Scientist: The target is a bacterial redoxin domain-containing protein: MTPQVQIWIHLDSEENTASLAVKLQELIQSVRKDGKKAYGFMIWTQGDGIKDKLTKLAEEKKIEDIAICYLPDKQKESYLKLYKVELSEKLRNIVFVYRNKRLETKFINLDAKDFKKVEDAFKAIIQ

The starting minibinder is: GEYDYITLNKKEKKELRKMLKDAKKMIKKQKKEFKKKKPKSFVEFLDYMEEGLKEVEKALAEGKSKINAGGAAATAIMAIIIPRPNR

Predicted starting complex, target first:
Amino acid sequence: MTPQVQIWIHLDSEENTASLAVKLQELIQSVRKDGKKAYGFMIWTQGDGIKDKLTKLAEEKKIEDIAICYLPDKQKESYLKLYKVELSEKLRNIVFVYRNKRLETKFINLDAKDFKKVEDAFKAIIQ
Amino acid sequence: GEYDYITLNKKEKKELRKMLKDAKKMIKKQKKEFKKKKPKSFVEFLDYMEEGLKEVEKALAEGKSKINAGGAAATAIMAIIIPRPNR
């Protein structure tokens, strides 16, 4: 039974997105350094056309300990429905913190400078 | 945080089964693409995805219409991009 953090990226800046990816990886690495299991996901709502950008991001930021994902064009609406993600012009990102497949905390349009909020929420559930 | 469930009709269940089939193919593809040298987290991600996939498959086989969204996380792995280890 393993806690996870998901960061869904919609219309966020490249700078904030890259910072979120690095900070999420650092959080996961820190938890794993303590011998605990944890998973991190970054999920872009763009379809197949974003793949090259995600590959470059992962290489440039040396992302190894979190998953970089996008939604396949054919199944995008089904994924959004499954996770209850409603897209809008105002949506930059959504952060989900799960424990045992239960949603514990959600953040909407999180600035990377405020990532401590995610760290605190995640560490509270993995005690 | 409470359980995060959605209710699926027959059409949506059929689509979810197709998504699960595609997820299994992607997991197999990912294992082949990174067979030379795999990050530790990559193996853990695949195992976690397979666990979630099995839980959704079990719910569908039992005829359930309510699906736990966290357990369906495995279906989001259609195109995971994991860089080579930097060692």

All structures and binding changes here come from a model's predictions of each variant's interface, not from measurement.

What does E55→Q do? The binder's E55, in its second helix, rests against target K101 and forms a salt bridge with it.

Colleague: Computed binding stays about level, so the starting design is retained. Glutamine hydrogen-bonds to K101, which may make up for the lost charge pair.

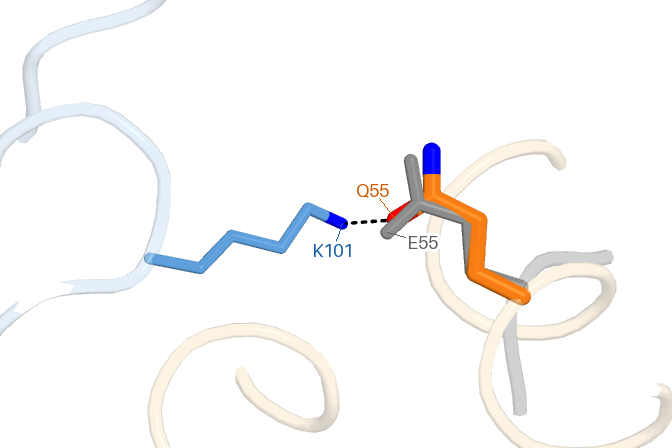
E55→Q beside target K101, with the old side chain gray, the new one orange and the target blue. Only one of the repeated predictions is pictured each time, with dashes for its possible hydrogen bonds; only those that persist from model to model count as bonds in the text.

Scientist: In the same helix, Y48 lies against target Q4, Y39 and F41, with a hydrogen bond to Q4. What about Y48→F?

Colleague: The modelled interaction hardly changes, and tyrosine stays. Phenylalanine loses Q4 but still meets Y39 and F41, suggesting that the hydroxyl adds little.

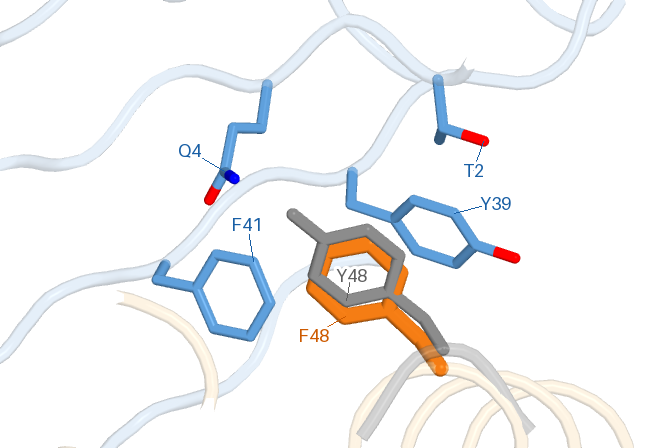
Y48→F with target T2, Q4, Y39 and F41.

Scientist: And N86→Q? This loop residue near the binder's C-terminus has no consistent partner on the target.

Colleague: It is predicted to leave binding much as it is, and isn't adopted. Glutamine only grazes target E64, while binder I6 trades target K84 for K81.

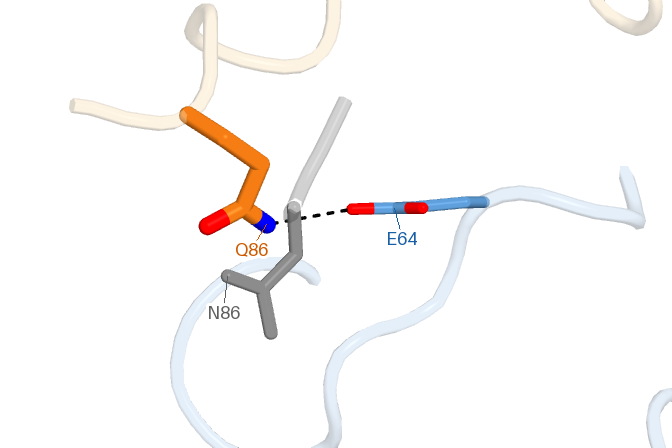
N86→Q near target E64, with the old binder overlaid on the new pose.

Scientist: E2, in the binder's first strand, brushes target R102 and L103. How does E2→R fare?

Colleague: There is no real shift in computed binding, so glutamate remains. Arginine just reaches R102, probably too loosely for the reversed charge to matter.

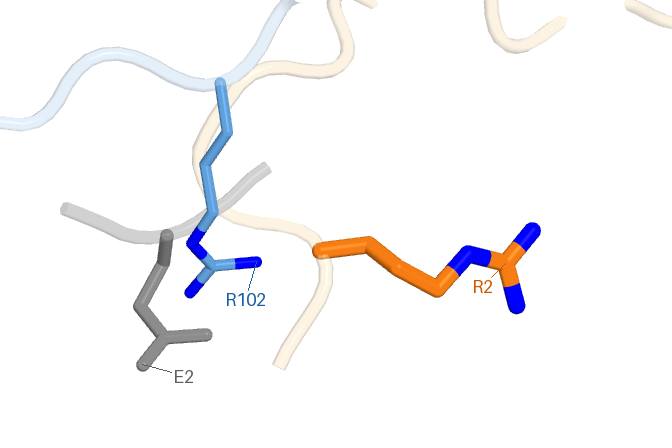
E2→R near target R102, with the old binder overlaid on the new pose.

Scientist: What happens with I80→Y, where a binder loop lightly meets target A67, I68 and C69?

Colleague: Predicted binding holds steady, and the edit is set aside. Tyrosine skims target I68, C69 and Y70, apparently finding no snug place for its ring.

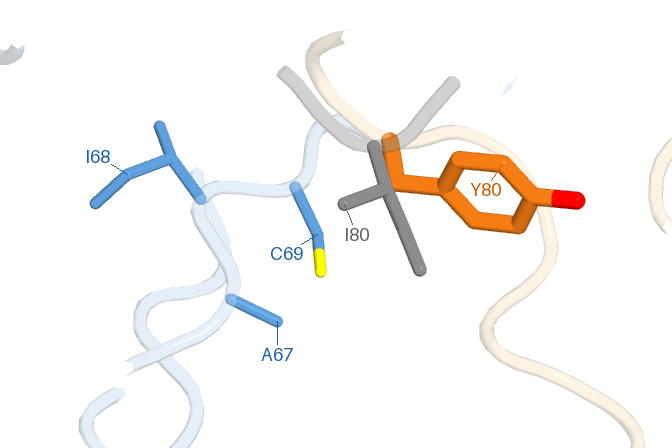
I80→Y with target A67, I68 and C69.

Scientist: Back in the binder's second helix, F45 sits against target Y39, D65, I66 and A67. What does F45→H do?

Colleague: It is predicted to boost binding, making this the best design so far. Histidine contacts target Y39, F41, I66 and A67, and hydrogen-bonds to the backbone of G40. It likely suits the site because it offers a flat ring for packing along with a nitrogen for a polar backbone group. Other contacts shift too: binder S41, for instance, moves a hydrogen bond from target D65 to R32.

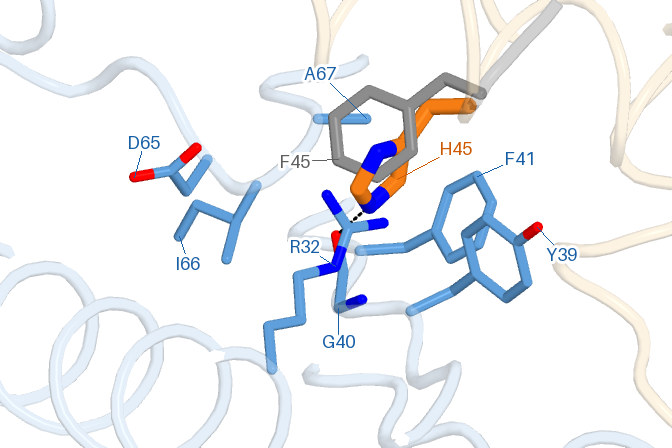
F45→H among target Y39, G40, F41, D65, I66 and A67.

Scientist: Building on that, what about A69→I? The alanine is in a binder loop and touches target Y83.

Colleague: Computed binding goes up, and the edit joins H45 in the best design so far. Isoleucine has the same partner, but its larger hydrophobic side chain plausibly covers the tyrosine ring better. Binder Y3 also gains a backbone hydrogen bond to target Y98, which may contribute.

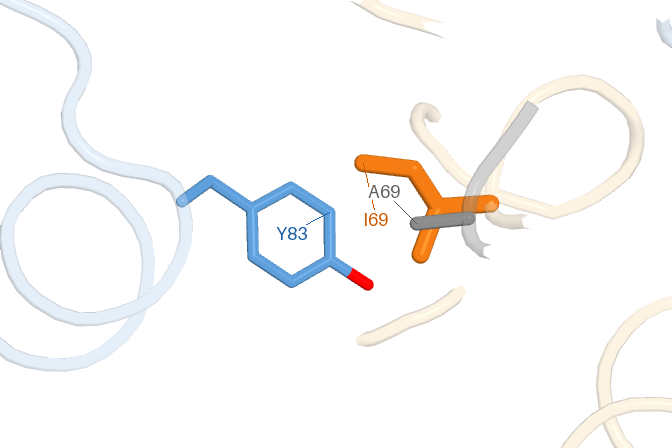
A69→I beside target Y83.

Scientist: Binder H45 now touches target Y39, F41 and A67 and bonds to the G40 backbone. What comes of H45→L?

Colleague: The modelled interaction gets weaker, so histidine stays. Leucine fits against Y39, F41, I66 and A67, but its side chain cannot bond to G40. Phenylalanine has the same limitation, which points to that hydrogen bond as histidine's advantage. Binder Y3 also loses its contacts with target F96, Y98 and L103, so the cause may not be wholly local.

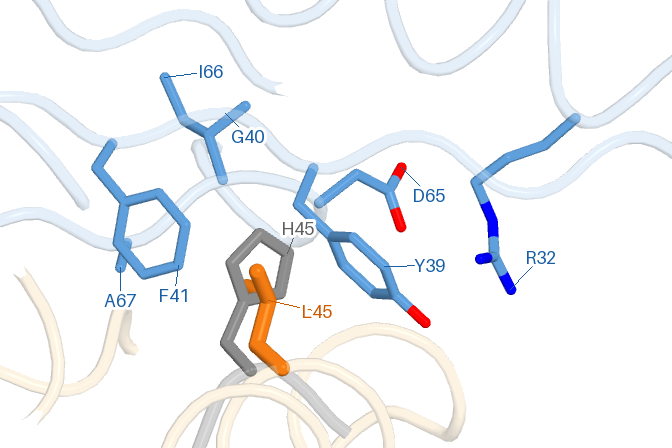
H45→L among target Y39, G40, F41, I66 and A67.

Scientist: How about L8→I, at a binder loop residue that only just reaches target L82?

Colleague: The two come out alike in predicted binding, and leucine is retained. Isoleucine meets L82 just as faintly, so its different branching probably has little to act on.

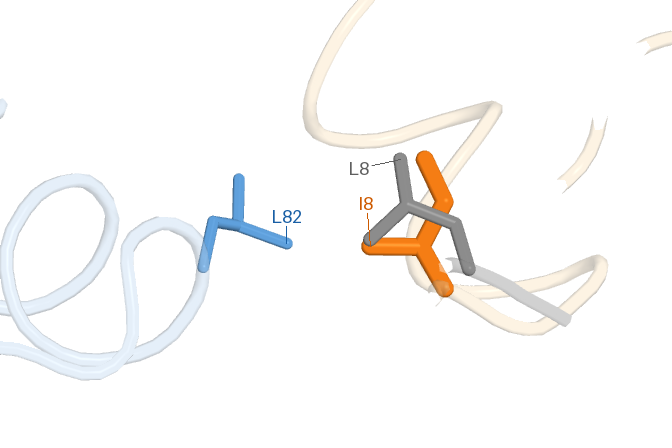
L8→I near target L82.

Scientist: In the best design so far, E2 has glancing contact with target L103 and K106. What does E2→G do?

Colleague: Computed binding is essentially unchanged, and the edit isn't kept. Glycine lies at the fringe of target F96, Y98 and L103. With both arginine and glycine tolerated, this side chain seems to count for little.

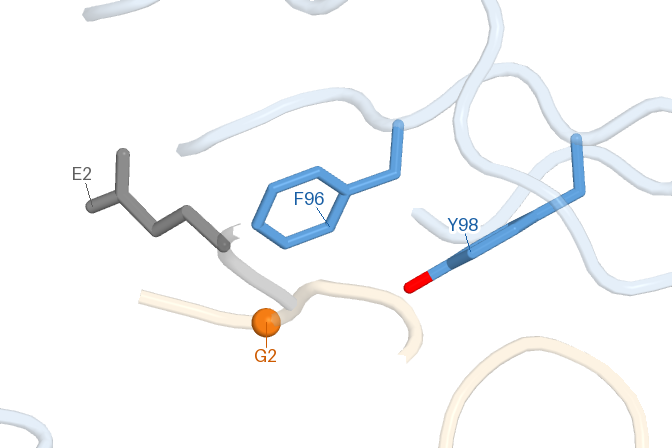
E2→G near target F96 and Y98, with the old binder overlaid on the new pose.

Scientist: P39, in a binder loop, leans on target E64. And with P39→L?

Colleague: The modelled interaction is about as strong as before, so proline stays. Leucine makes no lasting contact with the target, which suggests that proline's contact is dispensable.

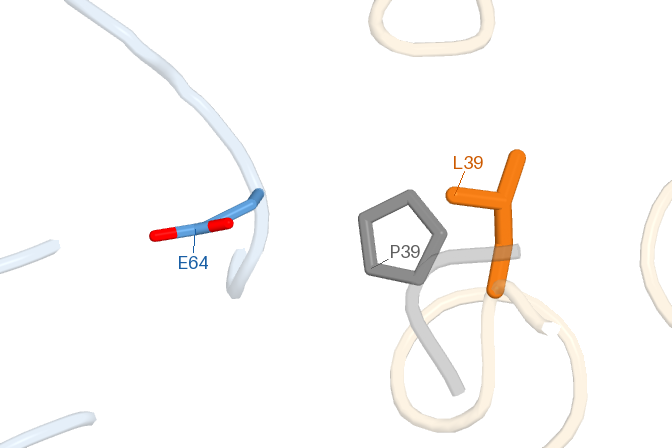
P39→L near target E64.

Scientist: What about A74→G in the binder's third helix, where alanine grazes target Q6 and Y79?

Colleague: It makes no appreciable difference to predicted binding and is left out. Glycine brushes target Y79 and Y83, so the methyl group appears unimportant. Binder Y48 also loses its hydrogen bond to target Q4, again without evident cost.

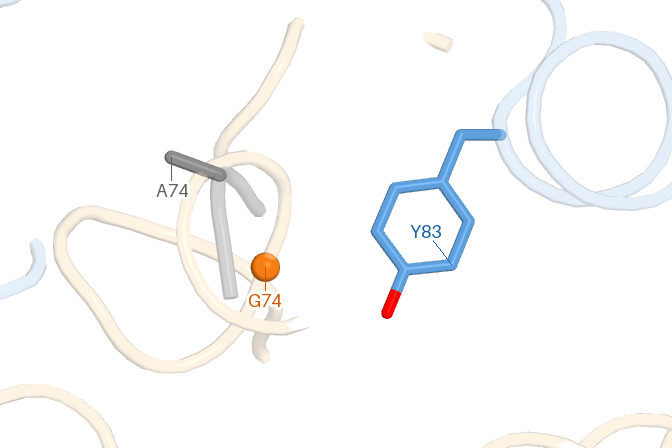
A74→G near target Y83, with the old binder overlaid on the new pose.

Scientist: The binder's loop residue G71 is just within reach of target Q4 and K101. How does G71→Q turn out?

Colleague: It is predicted to diminish binding, and glycine remains. Glutamine does settle against K101, but contacts rearrange elsewhere. Binder Y3 loses target F96, Y98 and L103, while binder Y5 gains target K84, and binder I6 and E12 gain target K81. The loop may need glycine's small size or backbone freedom to seat the binder well.

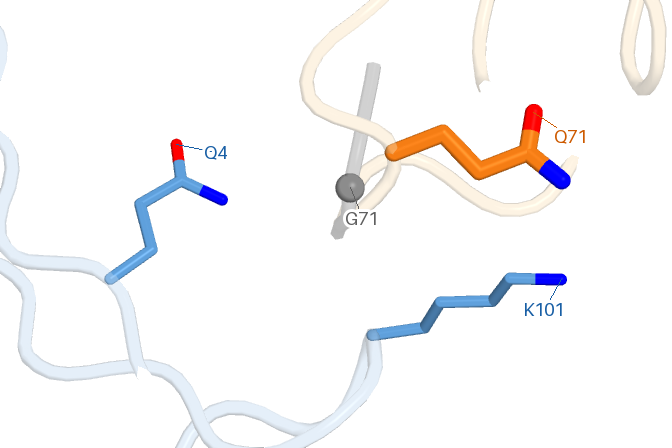
G71→Q with target Q4 and K101.

Scientist: And R87→I? The binder's terminal arginine has no stable contact with the target.

Colleague: Computed binding scarcely moves, so arginine stays. Isoleucine finds no partner either. Binder Y3 leaves target F96, Y98 and L103 here too, moving to K101 and R102 as binder E2 pairs with the L103 backbone. The first strand thus seems to have more than one workable arrangement.

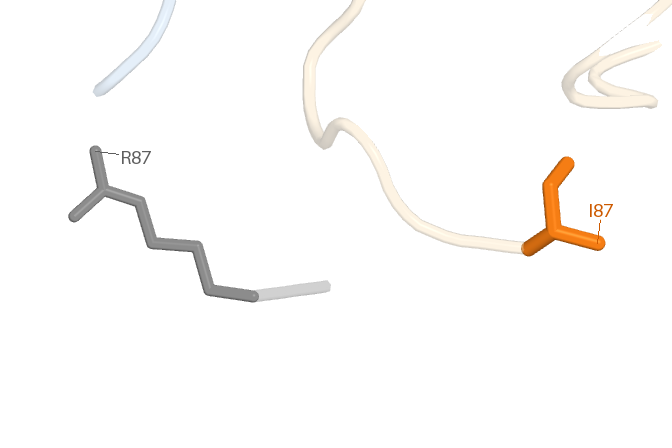
R87→I, with the old binder overlaid on the new pose and no target residue close enough to draw.

Scientist: I77, in a binder loop, rests on target Y79. What does I77→Q do?

Colleague: Computed binding goes down, and isoleucine is kept. Glutamine still touches Y79, but a polar amide is probably a poorer match for the aromatic ring and costs more to remove from water. Elsewhere, binder M78 gains target C69 and Y70, while binder Y3 loses its bond to target Y98 and binder F42 leaves target E64.

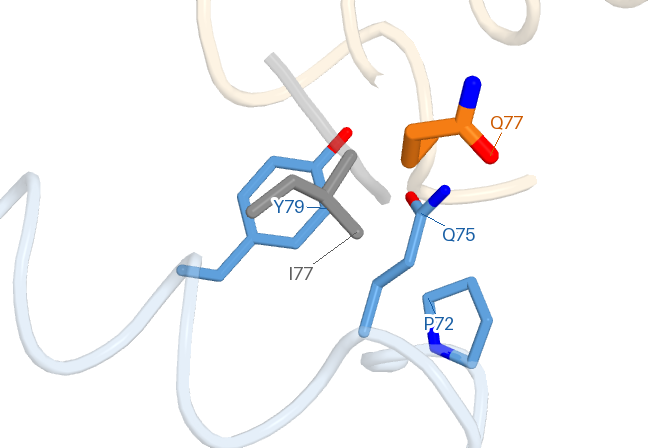
I77→Q with target P72, Q75 and Y79.

Scientist: In the binder's first strand, D4 lies against target R102 and hydrogen-bonds to the backbone of L103. What about D4→Q?

Colleague: The modelled interaction gets stronger, so this variant, which also carries H45 and I69, becomes the best design so far. Glutamine hydrogen-bonds to target Y98 and nestles against Y98 and L103. Binder E2 pairs backbone to backbone with target L103, and binder Y3 moves to target K101 and R102. That same shift brings no predicted gain with R87→I, so the longer, neutral side chain's own contacts are the likelier explanation.

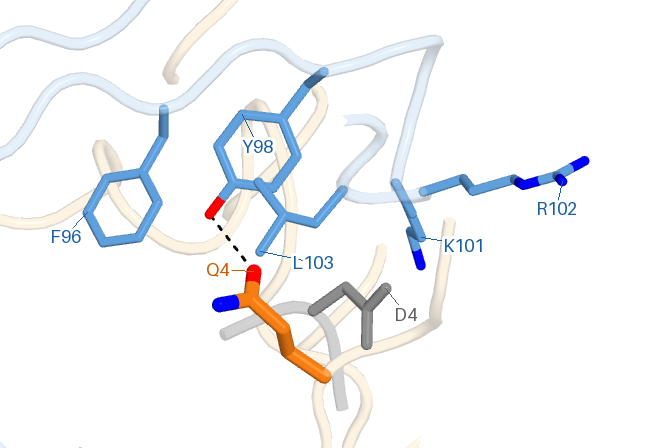
D4→Q with target F96, Y98, K101, R102 and L103.

Scientist: F42, in the binder's second helix, contacts target E64. How does F42→L fare?

Colleague: The edit is predicted to boost binding and is carried forward. Leucine sits against target A67 instead, while binder H45 gives up target I66. A smaller aliphatic side chain beside alanine may be a better match than a bulky ring beside a charged glutamate.

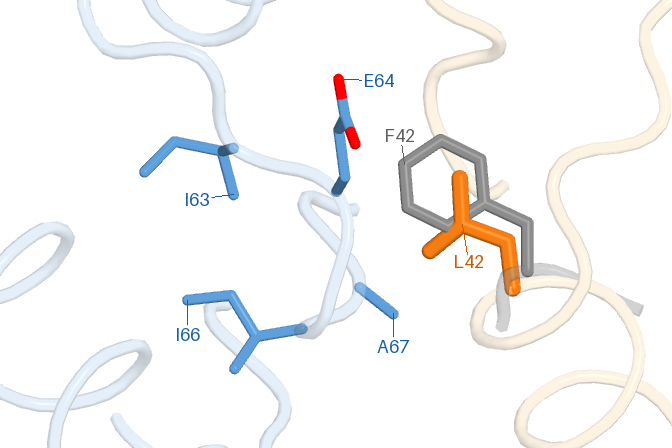
F42→L with target I63, E64, I66 and A67.

Scientist: Which design is best overall?

Colleague: The one with D4→Q/F42→L/F45→H/A69→I. Its computed binding is far stronger than the starting design's, and its interface is predicted with confidence.

Its sequence is: GEYQYITLNKKEKKELRKMLKDAKKMIKKQKKEFKKKKPKSLVEHLDYMEEGLKEVEKALAEGKSKINIGGAAATAIMAIIIPRPNR

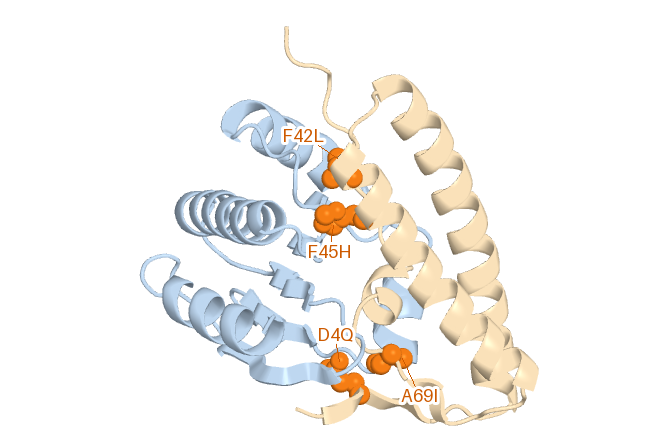
The whole final complex, with the target pale blue, the binder pale orange and the side chains that differ from the start as orange spheres.

Scientist: So what does this target want from a binder?

Colleague: At the target's Y39, F41 and A67, the predictions favor packing combined with a well-placed polar group. The binder's second helix supplies histidine at 45 to bond with the target's G40 backbone, leucine at 42, and a ring at 48, where tyrosine and phenylalanine both serve. Against target Y83 and Y79, they favor hydrophobic side chains, with isoleucine at binder positions 69 and 77. At binder position 4, glutamine reaching target Y98 is preferred to aspartate.

Backbone pairing also supports the modelled interface, joining binder E2, A79 and I81 to target L103, Y70 and I68, respectively. Binder M19, M78 and I81 add hydrophobic contact, though no variant tests them.

The predictions argue against leucine or phenylalanine at binder position 45, and against glutamine in place of G71 or I77. They show little to gain from the edits at loosely engaged binder positions such as 2, 8, 86 and 87.